Mutating a nanobody against a bacterial ASCH domain

The target is an ASCH domain-containing protein from bacteria, and the sequence used here may be just one domain of it.

Target sequence: MSFSITTEQIKSGTKDVTRRSGWIFLKPGDLIRPVLKAMGLRPGEKIQALRAPIRIVAVRREPLRAMLDDLDYGYDEVRREGYEGHAQYGHPDAWVRMFCASHKGATPDSLITRIEFEYTDIED

The site combines exposed strand edges with loops bearing hydrophobic side chains. The binder is a nanobody that reaches it mainly through its long CDR3 loop, with help from the framework.

Starting nanobody: EVQLVESGGGLVQPGGSLRLSCAASGRTSGVIGMGWYRQAPGKGRELVAGIDRSGGNIGYADSVKGRFTISRDNAKNTLYLQMNSLRPEDTAVYYCAFTYGSSSSPAYVLEEYWGQGTLVTVSS

Residues are numbered sequentially along each chain, not by an antibody convention. All structures and effects on binding are computed, and none has been checked by experiment. Each trial mutates the working design, the best nanobody so far, and is compared with it.

Trial 1. L110F and E112S alter CDR3. L110 packs against target W23 and I32 and forms a backbone hydrogen bond with target M1. E112 rests on target G22 and W23 and hydrogen-bonds to the W23 backbone. Predicted affinity decreases sharply, and both mutations are dropped. The variant cannot be placed reliably on the target. Phenylalanine may crowd the W23 surface, or serine may be too short to replace the glutamate.

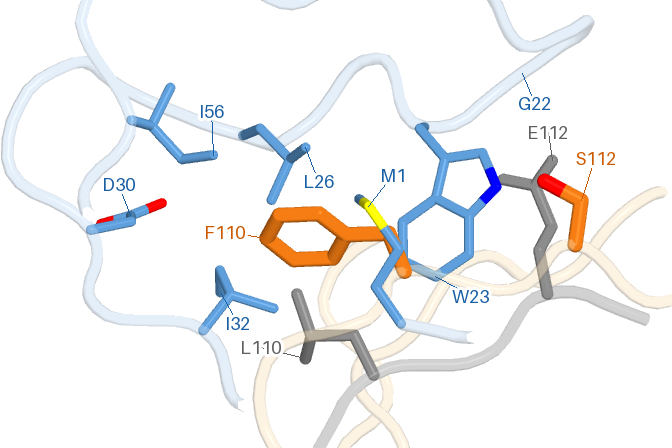
L110F and E112S overlaid on the earlier pose near target M1, G22, W23 and I32, with old side chains gray, new ones orange and target residues blue. These views use one predicted model apiece and draw its polar contacts as dashes; a bond that most other predictions lack is treated as absent in the text.

Trial 2. Y108W is combined with E112L. In CDR3, Y108 pairs its backbone with target L31 and R33, while E112 hydrogen-bonds to the target W23 backbone. The variant is a poorer predicted binder and is set aside. Its binding geometry is uncertain. Leucine cannot make the side-chain hydrogen bond of E112, a plausible cost, although the bulk of tryptophan could also matter.

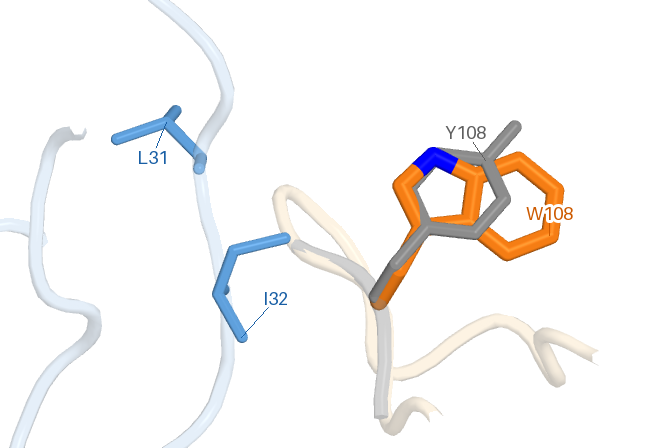
Y108W beside target L31 and I32.

Trial 3. A107V and E111A enlarge one CDR3 side chain and shorten another. A107 sits against target L31, I32 and P53, and E111 lies along target A38 and M39. The predicted effect is negative, so the starting nanobody remains the working design. No dependable complex emerges. Valine may be too wide for the alanine's place, and alanine at 111 may leave M39 uncovered.

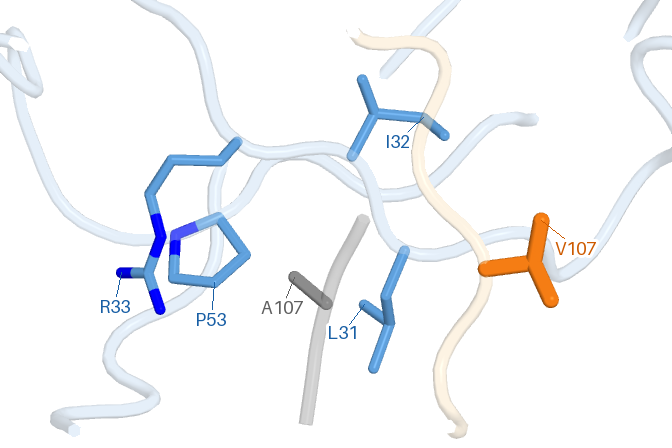
A107V overlaid on the earlier pose, with target L31, I32, R33 and P53.

Trial 4. I58T changes a CDR2 residue with no lasting target contact, and Y108R replaces the tyrosine whose backbone pairs with target L31 and R33. Predicted affinity increases, and both mutations enter the working design. R108 preserves the pairing, and T58 stays clear of the target. Elsewhere, binder R45 loses a hydrogen bond to target S110, and binder D52 stops packing on target F25. Arginine may suit the nearby acidic target D30, but the new contacts do not explain the gain.

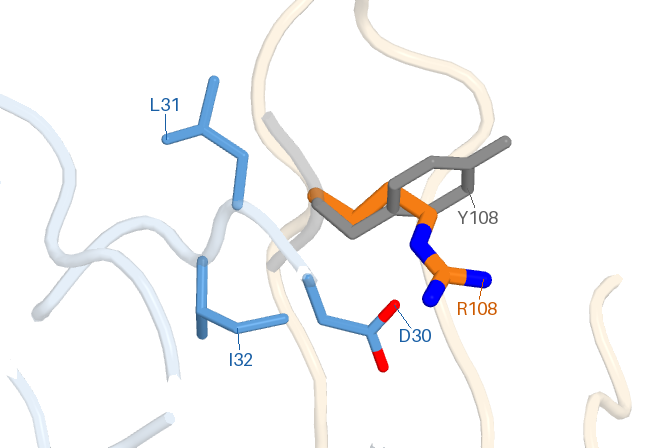
Y108R with target D30, L31 and I32.

Trial 5. S105G removes a CDR3 side chain that only grazes target D124. The result is a predicted gain, and the glycine is kept. G105 only brushes target R33 and D124, but its neighbors shift: binder L110 now meets target L26, while binder P106 and A107 give up contacts with target L31 and R33, respectively. Glycine permits backbone angles that other residues disfavor, so it probably helps by letting the loop settle.

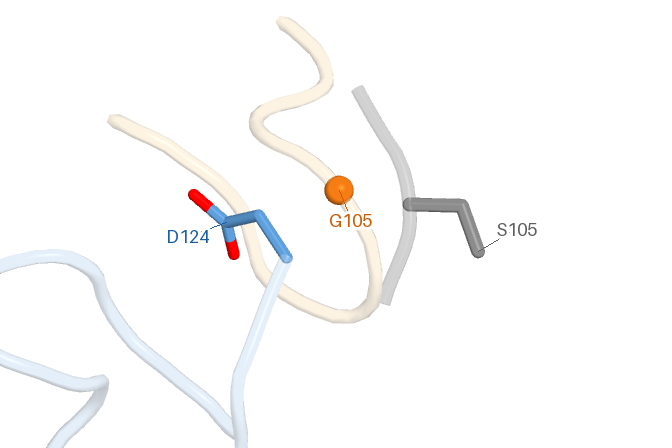
S105G near target D124.

Trial 6. P106S and L110Q put polar residues into CDR3. P106 packs on target I122 and D124, and L110 on target W23, L26 and I32. The pair is predicted to strengthen binding and is carried forward. S106 hydrogen-bonds to D124 through both its backbone and its hydroxyl, donors that proline lacks. Q110 keeps the W23 contact and the backbone bond to target M1. In addition, binder I32 reaches target F25, binder R108 packs on target I32, and binder E111 bonds to the target S2 backbone. The bonds to D124 are a likely benefit, though the two mutations cannot be judged separately.

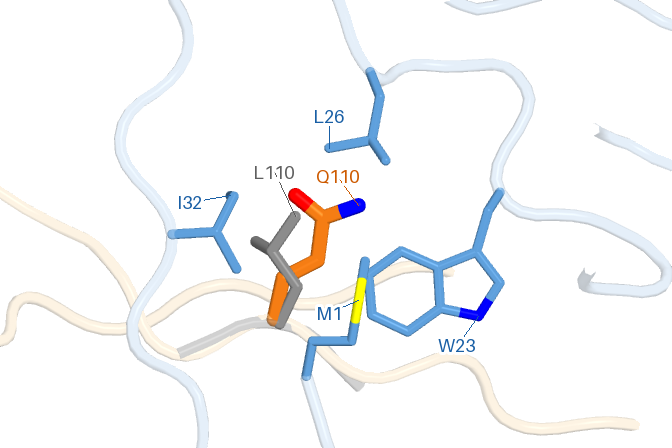
L110Q among target M1, W23, L26 and I32.

Trial 7. A107I is paired with Y113T. In CDR3, A107 fits against target L31, I32 and P53, and the Y113 ring packs on target M39. A large predicted loss rules out the pair. The model finds no convincing arrangement of the two proteins. As with valine, a branched side chain may not fit at 107, but threonine also offers M39 much less surface than tyrosine does.

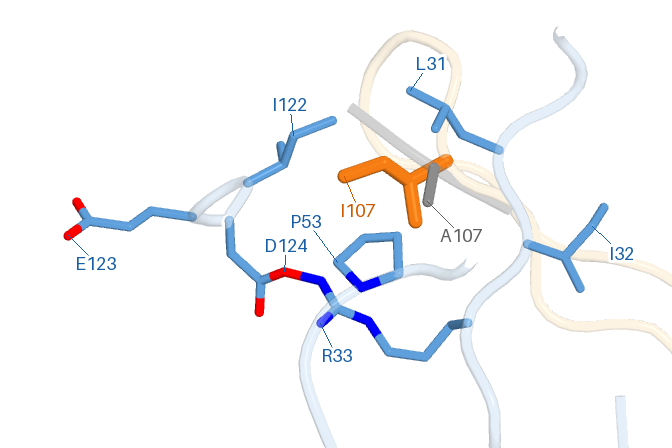
A107I with target L31, I32, R33, P53 and I122.

Trial 8. G56S adds a small side chain in CDR2, where the glycine has no persistent contact with the target. Predicted affinity is essentially unchanged, and the working design keeps G56. The serine makes no lasting contact either, which probably explains its neutrality.

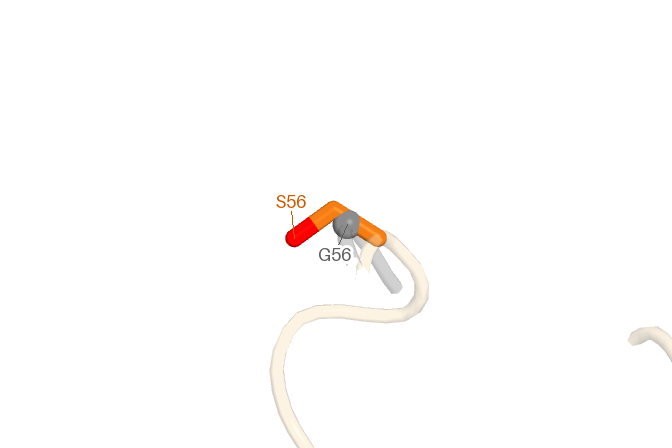
G56S, with no target residue close enough to be drawn.

Trial 9. T99D and E111Y move an acidic group within CDR3. T99 now only skims target F25, whereas E111 hydrogen-bonds to target S2 and packs on target A38 and M39. This variant is a better predicted binder and becomes the working design. D99 packs against F25, and Y111 covers A38 and M39 without the bonds to S2. An aromatic ring plausibly suits that nonpolar patch better than a carboxylate, though either mutation could supply the gain.

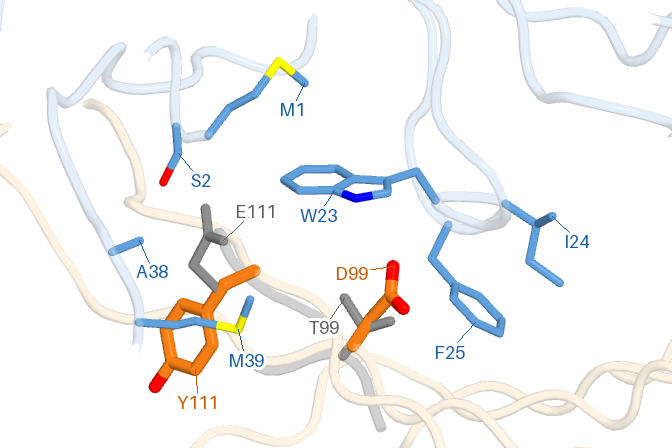
E111Y and T99D with target S2, W23, F25, A38 and M39.

Trial 10. D52R reverses the charge of a CDR2 residue at the margin of target F25, and Y111N replaces the ring on target A38 and M39. The predicted effect is strongly negative, and neither is retained. With no trustworthy pose, the cause is unclear: asparagine may be too small and polar for the patch, or arginine too large beside F25.

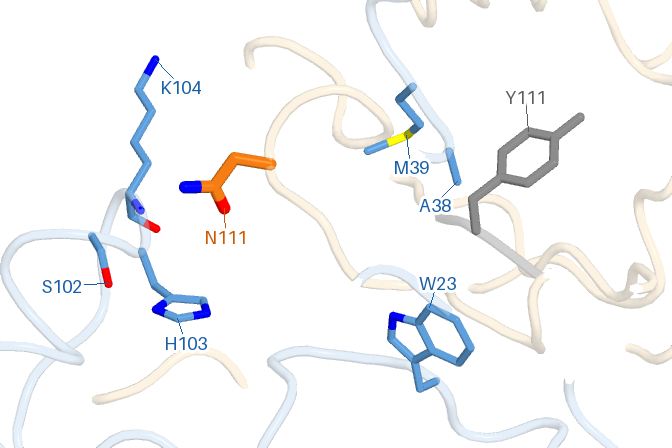
Y111N overlaid on the earlier pose, near target W23, A38 and M39.

Trial 11. Y111N is now combined with G56S. Binder G56 lies away from the target, while Y111 covers target A38 and M39. Predicted affinity again decreases steeply, leaving the working design as it is. The complex remains poorly defined. Because G56S alone was neutral in an earlier design, losing the tyrosine is the likelier cause.

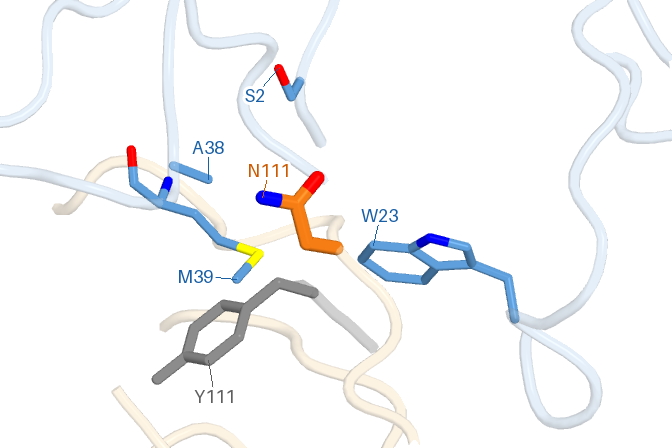
Y111N with target S2, W23, A38 and M39.

Trial 12. G56S, at the same noncontacting CDR2 position, accompanies D99T, which restores threonine where the aspartate packs on target F25. Together they are predicted to weaken binding greatly and are discarded. S56 still makes no steady contact, T99 hardly reaches F25, and framework Y37 loses its packing on target G22. This suggests that D99 matters in the present design. The contacts do not show why an acid should be preferred beside a phenylalanine; it may help shape the base of CDR3.

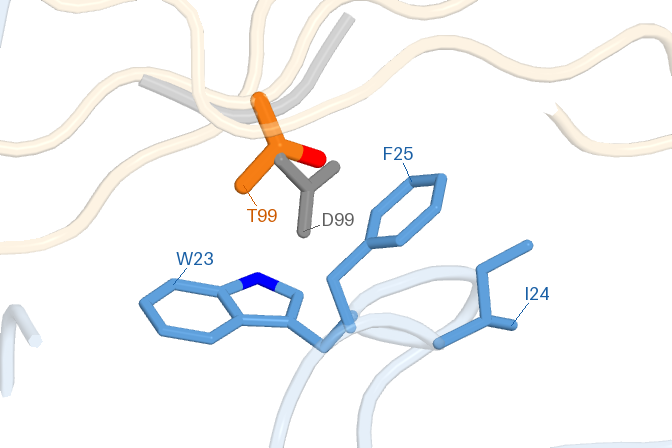
D99T beside target W23, I24 and F25.

Trial 13. S104L and R108K both alter CDR3. S104 hydrogen-bonds to target R33 through its backbone and side chain. Besides its backbone pairing, R108 by now packs on target I32 and forms a salt bridge with target D30. The variant is a far poorer predicted binder and is not kept. L104 retains its backbone bond and packing but has no hydroxyl to offer R33. K108 keeps only the pairing, so positive charge alone seems insufficient to hold D30. The hydrogen bonds from binder Q39 to target G105 and from binder Q110 to target M1 also disappear. Some new packing, including binder D52 on target F25, apparently cannot offset these polar losses.

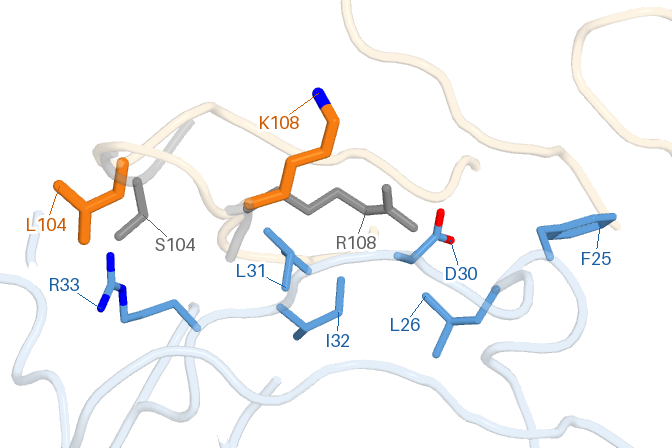
R108K and S104L with target D30, L31, I32 and R33.

Trial 14. G33I adds bulk in CDR1, where the glycine lightly touches target F25, and Y111F removes the hydroxyl from the ring on target A38 and M39. There is a large predicted loss, and both are rejected. No reliable pose is obtained. Phenylalanine preserves the ring, so crowding by isoleucine is a reasonable suspect, but a role for the tyrosine hydroxyl cannot be excluded.

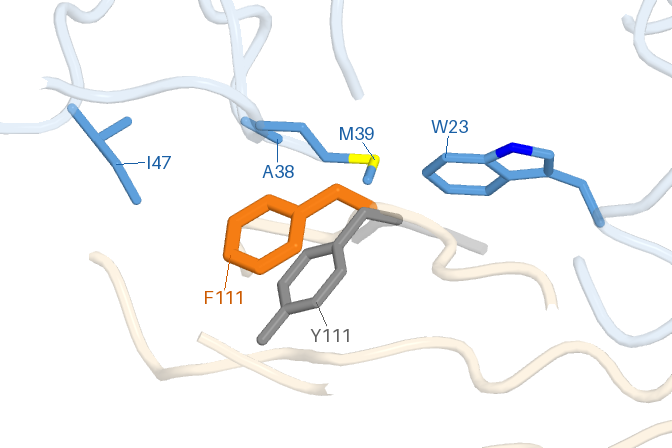
Y111F with target W23, A38, M39 and I47.

Trial 15. V109Y and Q110I change adjacent CDR3 residues. V109 nestles against target R33, V35 and I47, while Q110 packs on target W23 and bonds to the target M1 backbone. Predicted affinity decreases substantially, and the working design stands. The model cannot settle on a binding mode. Tyrosine may overfill the valine's space, and isoleucine, which branches close to the backbone, may fit less well at 110 than glutamine or leucine.

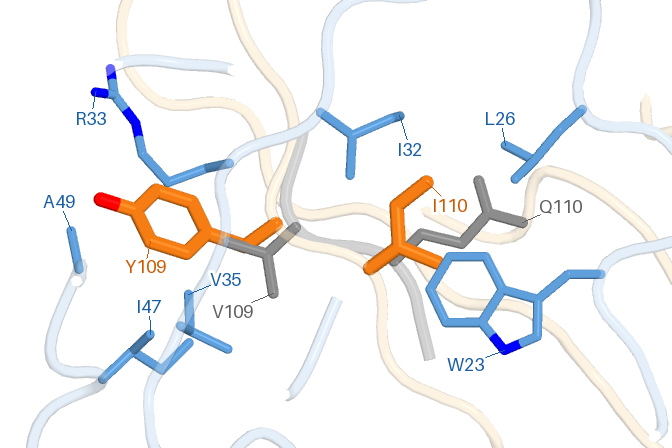
V109Y and Q110I with target W23, I32, R33, V35 and I47.

Trial 16. S104A and G105R affect the CDR3 segment where S104 hydrogen-bonds to target R33 and G105 just brushes target R33 and D124. The predicted effect is markedly negative, so neither is adopted. The variant's position on the target is unresolved. Alanine, like leucine earlier, lacks the hydroxyl for R33. Arginine at 105 also sacrifices glycine's flexibility and may repel R33.

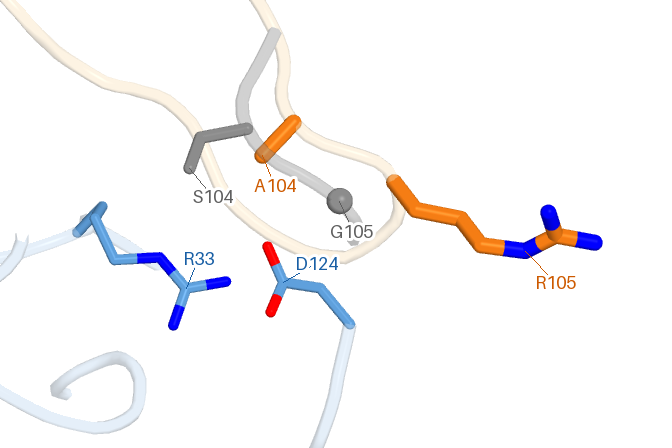
S104A and G105R near target R33 and D124.

Trial 17. S106R and A107L enlarge two small CDR3 residues. S106 hydrogen-bonds to target D124, and A107 packs on target L31, I32 and P53. The mutations are predicted to weaken binding severely and are dropped. No credible complex results. Arginine could attract D124 but may be too long to replace the serine's close bond, and leucine may crowd position 107.

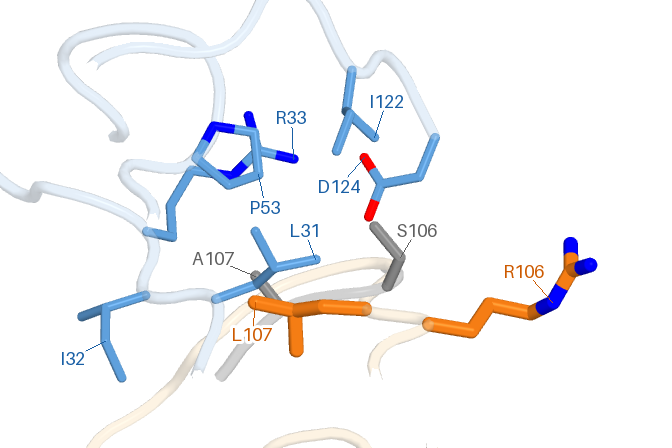
A107L and S106R with target L31, I32, P53, I122 and D124.

The best design overall is the one from trial 9, carrying I58T, T99D, S105G, P106S, Y108R, L110Q and E111Y. It is a far better predicted binder than the starting nanobody, and its interface is modeled with confidence.

Final nanobody: EVQLVESGGGLVQPGGSLRLSCAASGRTSGVIGMGWYRQAPGKGRELVAGIDRSGGNTGYADSVKGRFTISRDNAKNTLYLQMNSLRPEDTAVYYCAFDYGSSSGSARVQYEYWGQGTLVTVSS

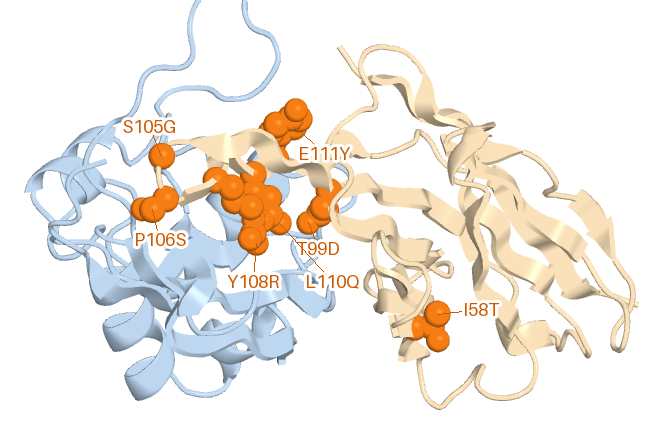
The final complex, with the target pale blue, the nanobody pale orange and side chains that differ from the start as orange spheres.

Against this target, the predictions favor a CDR3 that pairs its backbone with target L31 and R33 at binder position 108, and with target M1 at 110. Polar side chains secure this arrangement: serine at 104 for target R33, serine at 106 for target D124, arginine at 108 for target D30, and glutamate at 112 for the backbone of target G22 and W23. Glycine is preferred at 105, probably for flexibility.

The favored packing residues on the binder are a small alanine at 107, a compact valine at 109, glutamine at 110 against target W23, tyrosines at 111 and 113 over target M39, and aspartate at 99 against target F25. Framework residues Y37, Q39, R45, L47 and W114 add contacts but were never varied.

The predictions argue against bulk at binder positions 107 and 109, short side chains at 111, lysine at 108, and removal of the hydrogen-bonding groups at 104 and 112. Most of these mutations were tested in pairs, so their individual costs remain inferences.